Mutations at the interface of a nanobody designed against an HPr protein

The target is the PTS HPr component phosphorylation site protein of Anaerobium acetethylicum, possibly a single domain of it. The site combines a largely hydrophobic helical stretch with a neighbouring strand and loops. All structures and binding effects described here are computed, not measured.

Target sequence: MHKIPVFLSDKEAVSKFVDIIKKFEYHCDLCCGNYAVDAKSLVGVAPLRGAPNLELIIHSEKPDKLIQSIEQYCC

Starting nanobody (VHH) sequence: EVQLVESGGGLVQPGGSLRLSCAASGRTSSILVTGWFRQAPGKGRELVASIISAGGRTYYPDSVEGRFTISRDNAKRMVYLQMNSLRAEDTAVYYCAAMLTFERGSPEKYWGQGTQVTVSS

Computed backbone of the complex, before any changes:
Amino acid sequence: MHKIPVFLSDKEAVSKFVDIIKKFEYHCDLCCGNYAVDAKSLVGVAPLRGAPNLELIIHSEKPDKLIQSIEQYCC
Amino acid sequence: EVQLVESGGGLVQPGGSLRLSCAASGRTSSILVTGWFRQAPGKGRELVASIISAGGRTYYPDSVEGRFTISRDNAKRMVYLQMNSLRAEDTAVYYCAAMLTFERGSPEKYWGQGTQVTVSS
């Protein structure tokens, strides 16, 4: 399990982020404090645009390709 | 389990307004996020609004921001989409969708049947 701090600054970032995560078979959560949403859910991720202290939780032993793909959103 | 039922669609002229309603029943206290999607003929579903149950954060894509407003009435277990300044390109079937707390592996599990909105002269 890997935790990566991220920030989604605009509406394009939200859409692209979700599309990238969907390409991976393993489960990912996007967490904001005590809230966790499925990172593959556009309806769940979209209202977190601009939210501080987001963490992507990657449930994989080999997250490197995903992390590389979302590098522009990493804090 | 949650069931969602949309209503309020219809035929309206350009520049007109409609208010869509999404009635939720079942285990509605578990709803984390509710959103509205639309699907025009031959196109995929497009998110047009969403709202987090706690705190009320909202999202709109640029195509509808300033014209559409999502809101909740917790007492009535309703989510609304107020659509103003409607255009022909807003013509679509509109779907209400929900994501529940603590569900894994299945984004947007709960959908309504859809309600048709037609914007035509």

Numbering is sequential along each chain and follows no antibody scheme. In the starting design, binder V33, F37, L47 and I52 cover the helical patch of target L42, V43, G44, P47 and L48. Binder L32, A54 and M99 lie along the strand bearing target Y35, V37 and D38. Binder CDR3 also reaches target H27 and S41, while framework residues D62 and E65 form salt bridges with target K11. Each round mutates the best design so far.

In round 1, the E103S variant, modelled with the target, is seemingly a weaker binder, and it is set aside. Binder E103, in CDR3, has no lasting contact with the target, and the variant cannot be placed reliably, so the contacts do not explain the loss.

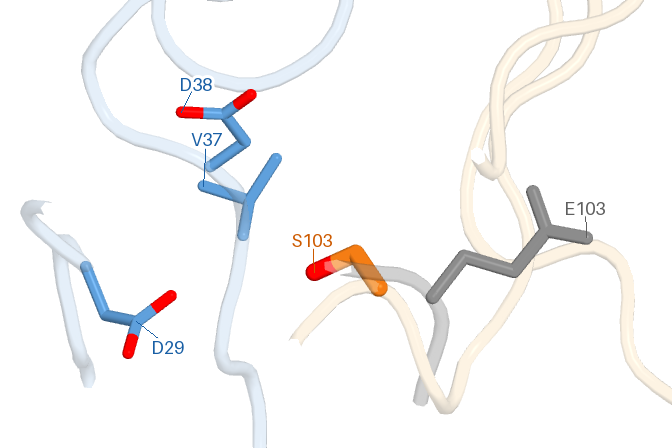
Binder E103S with target D29, V37 and D38, showing the old side chain in gray, the new one in orange and the target residues in blue. Dashes in these pictures mark polar contacts in a single prediction; the discussion ignores those that don't recur across predictions.

With L32W, in round 2, the binder is predicted to hold the target far less firmly. Binder L32, in CDR1, rests against target Y35 and V37, whereas the variant has no dependable binding position. The indole ring may be too bulky to fit beside the strand. Leucine stays.

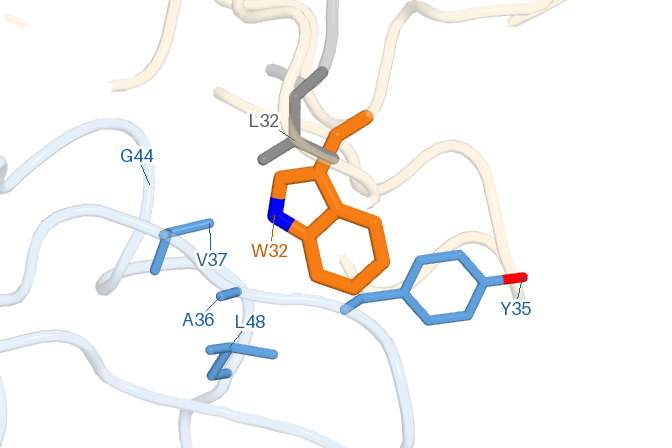
Binder L32W with target Y35, A36, V37, G44 and L48.

In round 3, S50V is computed to give a weaker binder than the best design so far and is dropped. Binder S50, in CDR2, only grazes target V43, A46 and P47. The valine variant yields no trustworthy complex, perhaps because a branched side chain crowds this part of the helix.

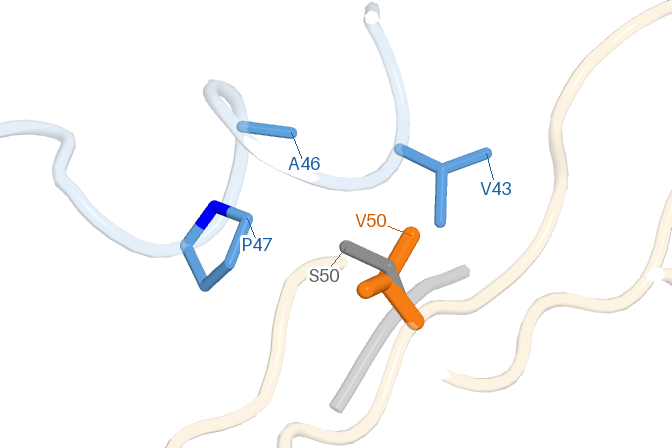
Binder S50V with target V43, A46 and P47.

For V33R/R104Q/S106Y, in round 4, predicted affinity declines steeply, and none of the mutations is kept. Beforehand, binder V33 in CDR1 sits on target V43 and G44, while in CDR3 R104 meets target H27 and S106 brushes target D38. The variant's placement is uncertain. A long, charged arginine would plausibly suit the hydrophobic helix poorly, but its effect is not isolated.

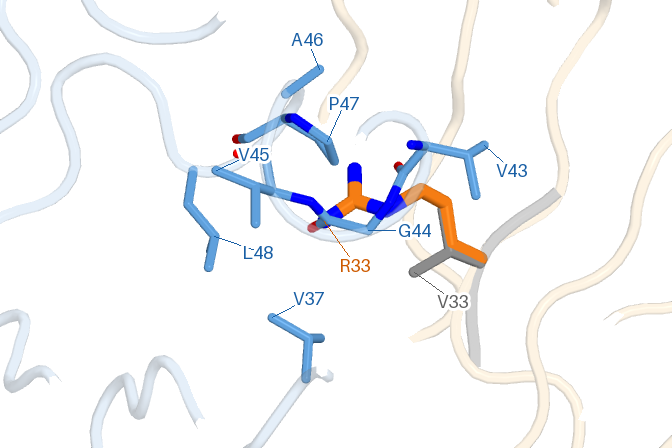
Binder V33R, overlaid on the earlier design's pose, with target V37, V43, G44 and P47.

In the round 5 model, I52T appears to leave the binder worse at binding the target, so isoleucine remains. Binder I52, in CDR2, lies against target P47 and L48, and no reliable complex emerges with threonine. A smaller, more polar side chain probably covers these nonpolar residues less well.

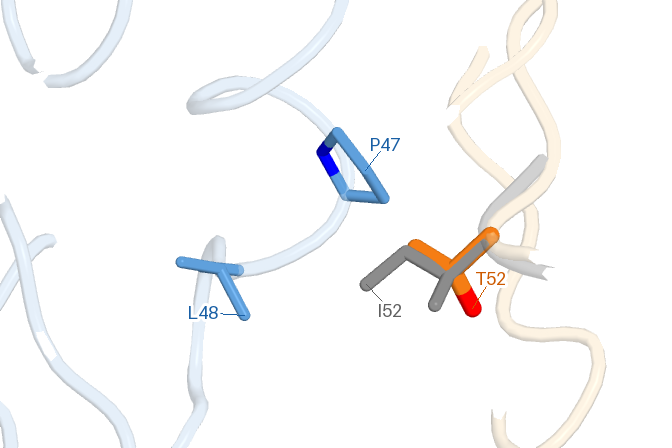
Binder I52T, overlaid on the earlier design's pose, with target P47 and L48.

In round 6, the modelled M99L variant is seemingly a stronger binder and becomes the best design so far. Binder M99, in CDR3, presses against target V37, D38 and S41, whereas leucine only skims target V37, S41, V43 and G44. Binder E108 also loses its packing against target S41 and its hydrogen bond to the target L42 backbone. These lighter contacts do not explain the gain, although the less flexible leucine may be easier to hold in place.

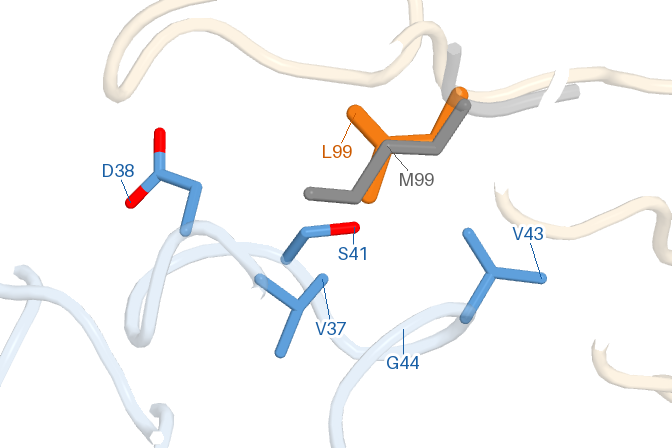
Binder M99L with target V37, D38, S41, V43 and G44.

With V33S/F102Y/K109Q, in round 7, the binder is predicted to hold the target more firmly, and the whole set is carried forward. Binder residue 33 trades packing against target Y35, V43 and G44 for a hydrogen bond to the V43 backbone. In binder CDR3, F102 and K109 make no persistent contact, but Y102 hydrogen-bonds to target H27 and D29 and leans on H27 and D38, while Q109 hydrogen-bonds to target S41. Binder L47 loses contact with target V43, binder Y59 with target P47, and the binder G105 backbone with target D38. The new polar bonds may outweigh these losses, though no single mutation can be credited.

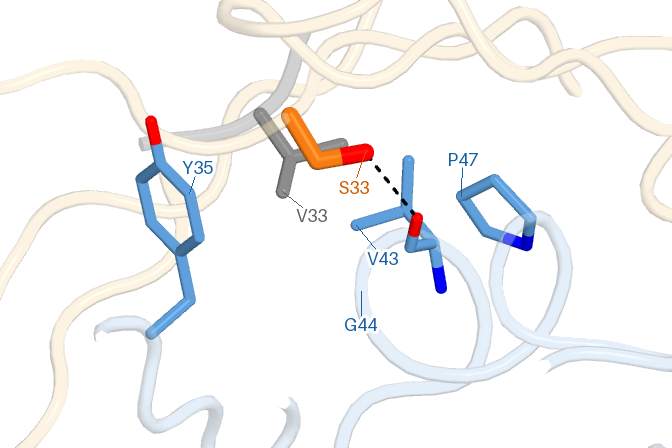
Binder V33S with target Y35, V43, G44 and P47.

In round 8, S33L/T34I/R57F is computed to be a much weaker binder and is discarded. It removes the hydrogen bond from binder S33 to target V43, along with those from R57, in CDR2, to the backbone of target P47 and R49. Binder T34 has only marginal contact with target V43. The variant has no well-defined position. The inability of leucine and phenylalanine side chains to bond to backbone groups is one possible cause.

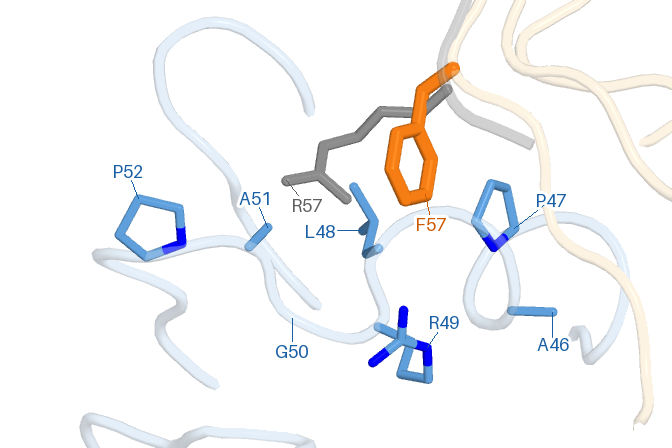
Binder R57F, overlaid on the earlier design's pose, with target P47, R49 and A51.

For Y59N/A97D/Y102S, in round 9, predicted affinity falls far below that of the best design so far, which stands. Binder Y59, in CDR2, lies against target K11 and A46, binder A97 in CDR3 grazes target V43, and binder Y102 engages target H27, D29 and D38. The variant cannot be placed with confidence. Losing aromatic surface and putting a charge near target V43 could both contribute.

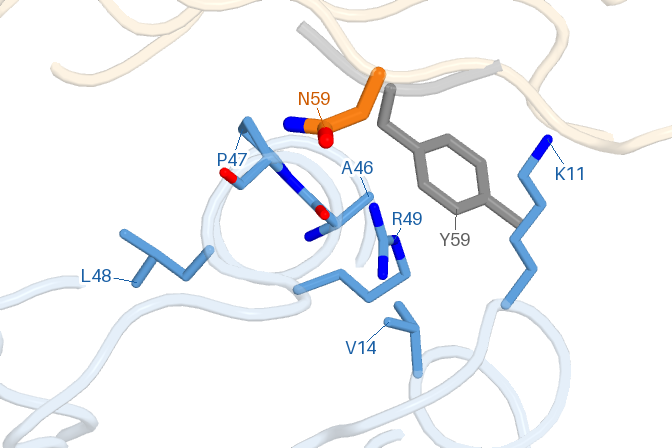
Binder Y59N, overlaid on the earlier design's pose, with target K11, V14, A46 and P47.

In the round 10 model, L32M/G35R/Y59H appears to leave the binder far worse at binding, and it is not retained. Before mutation, binder L32 contacts target Y35, binder G35 in CDR1 just reaches target V43, and binder Y59 meets target K11 and A46. No dependable complex results. Arginine may find no room where glycine sits, although the other mutations could share responsibility.

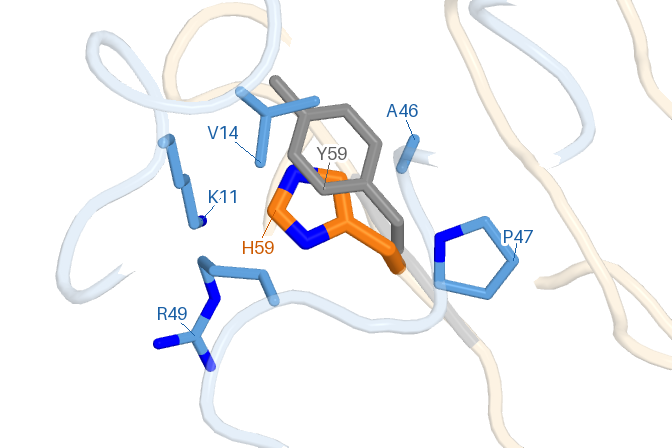
Binder Y59H, overlaid on the earlier design's pose, with target K11, V14, A46 and P47.

In round 11, the modelled S33K/Y59R/L99S variant is seemingly a far weaker binder and is rejected. It gives up the binder's S33 hydroxyl, its Y59 ring and the leucine that rests on target V37 and S41, and its own contacts are unresolved. Positive charges near the hydrophobic helix and target K11 are plausibly unfavorable, as is thinner coverage of the strand.

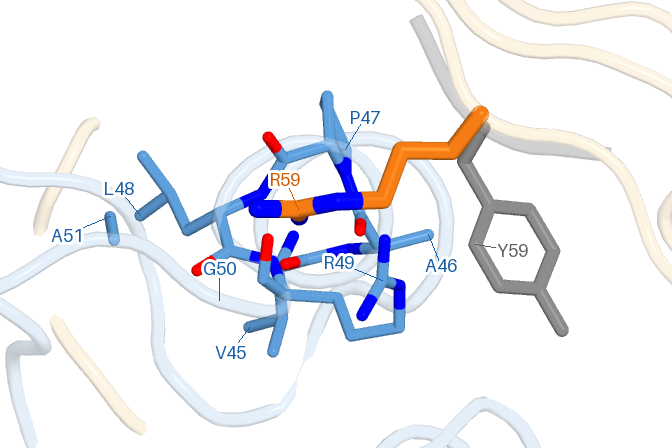
Binder Y59R, overlaid on the earlier design's pose, with target A46, P47, L48 and R49.

With T34W/R57G/L99M, in round 12, the binder is expected to hold the target much less firmly, so the round 7 design stays. Binder T34, which brushes target V43, becomes much larger, R57 loses the side chain that bonds to target P47 and R49, and the favorable round 6 mutation is reversed. Without a reliable bound structure, these effects cannot be separated.

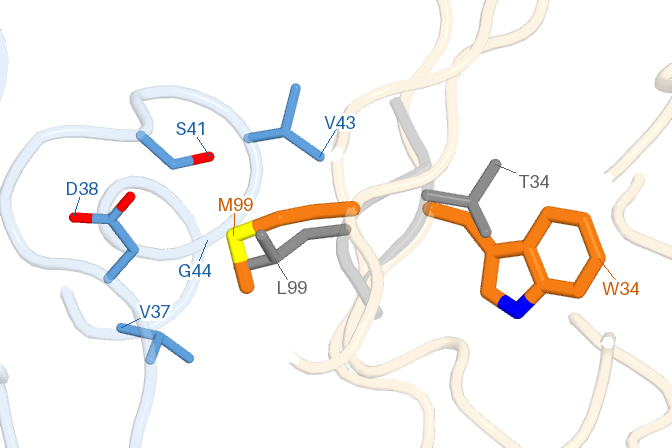
Binder L99M and T34W with target V37, D38, S41, V43 and G44.

In round 13, L32S/Y102P/P107F is computed to bind about as well as the best design so far and is not adopted. Binder S32 keeps the contact with target Y35 and adds a backbone hydrogen bond to it, while binder S33 switches its bond from target V43 to Y35. P102 loses the tyrosine's target contacts. At binder position 107, in CDR3, proline meets target H27 and D38, whereas phenylalanine spreads over target A36, V37 and D38. Gains along the strand may offset the losses.

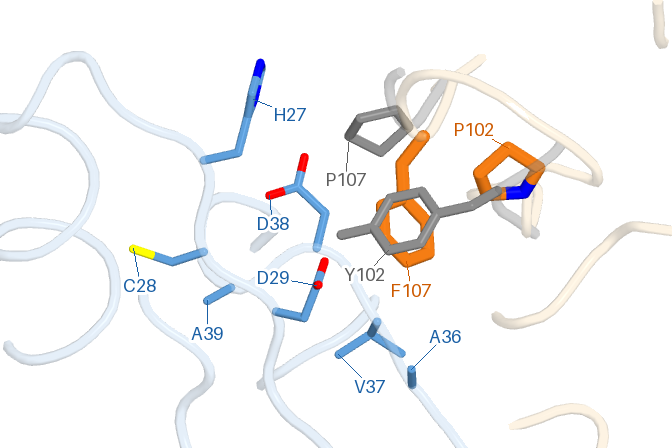
Binder P107F and Y102P with target H27, D29, A36, V37 and D38.

For A54P, in round 14, predicted affinity improves, making this the best design so far. Both alanine and proline at this CDR2 position rest against target Y35, so no new contact accounts for the gain. Proline may stiffen the loop in a suitable shape or fit the aromatic ring more snugly.

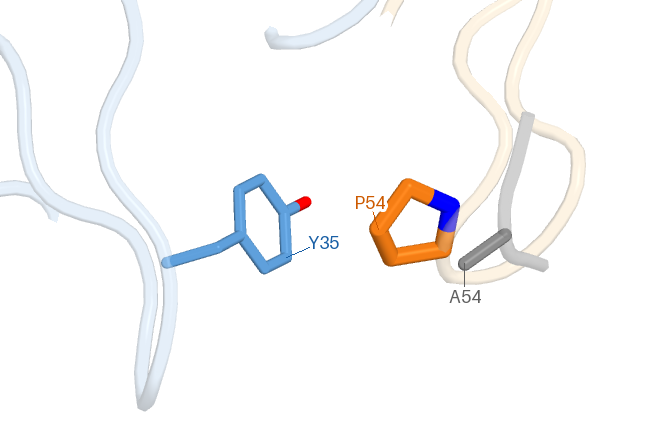
Binder A54P with target Y35.

In the round 15 model, I52F appears to leave the binder about as good at binding as before, and it is not kept. Binder I52 contacts target Y35 and P47. Phenylalanine reaches target L48 as well, and binder L32 gains contact with target Y35. The patch seems to accept a larger hydrophobic residue without clear benefit.

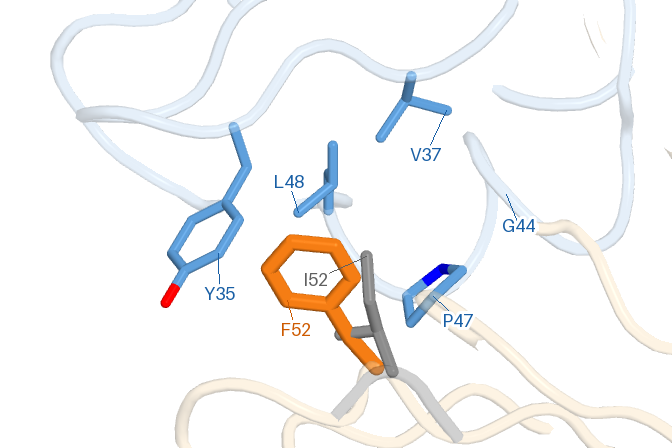
Binder I52F with target Y35, V37, G44, P47 and L48.

In round 16, the modelled I52F/T101P/E103S variant is seemingly a stronger binder and is retained. Binder F52 again adds target L48 to its contacts with Y35 and P47, while CDR3 positions 101 and 103 have no lasting target contact before or after. Binder Y102 loses its hydrogen bond to target D29, and binder P107 leaves target H27 and D38, so the contacts do not readily explain the gain. Alone, I52F is about neutral, and E103S is unfavorable in the starting design. Proline may therefore help by shaping CDR3, but T101P is never tested by itself.

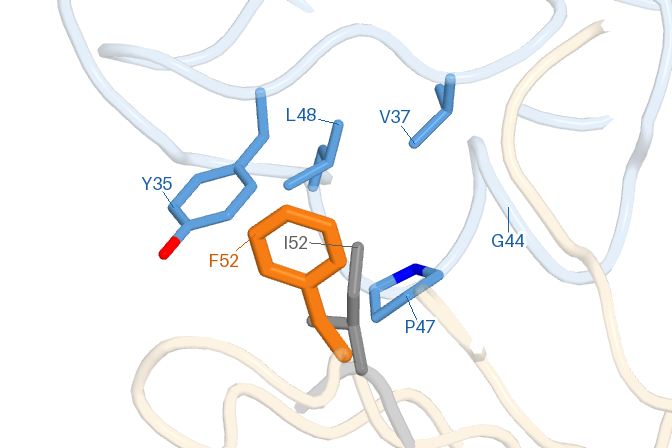
Binder I52F with target Y35, P47 and L48, alongside V37 and G44.

The best design overall is that of round 16, carrying V33S/I52F/A54P/M99L/T101P/F102Y/E103S/K109Q. It is predicted to bind far better than the starting design, and its interface is modelled with confidence.

Final sequence: EVQLVESGGGLVQPGGSLRLSCAASGRTSSILSTGWFRQAPGKGRELVASIFSPGGRTYYPDSVEGRFTISRDNAKRMVYLQMNSLRAEDTAVYYCAALLPYSRGSPEQYWGQGTQVTVSS

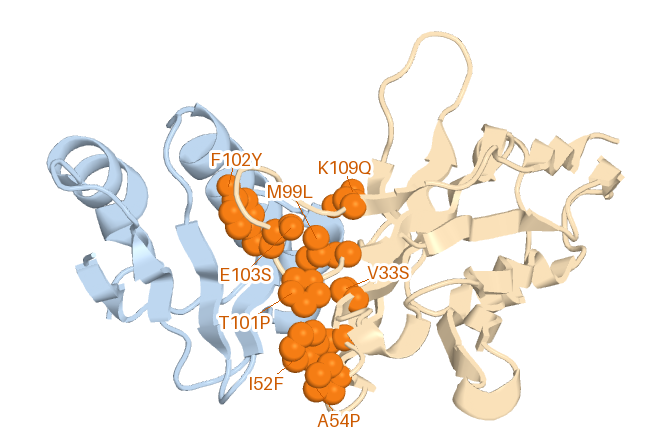
The whole final complex, with the target in pale blue, the binder in pale orange and side chains that differ from the start as orange spheres.

Against this target, the predictions favor close hydrophobic coverage of the helix and strand. Binder F37 and L47 cover target V43 and L42, isoleucine or phenylalanine at 52 covers target Y35 and P47, proline at 54 meets target Y35, and leucine at 99 meets target V37 and S41. Only M99L and A54P improve predicted binding as single mutations.

The favored design adds polar contacts around this patch: binder S33 to the target V43 backbone, binder R57 to the target R49 backbone, and binder Q109 to target S41. It also keeps Y59, D62 and E65 around target K11. Support for these comes from grouped mutations or from contacts alone, and binder Y102 appears replaceable when other changes accompany it.

The predictions disfavor tryptophan at binder position 32, valine at 50 and threonine at 52. With less certainty about individual causes, they also argue against large or charged residues at 33, 34, 35 and 97, near target V43, and against replacing binder R57 or Y59.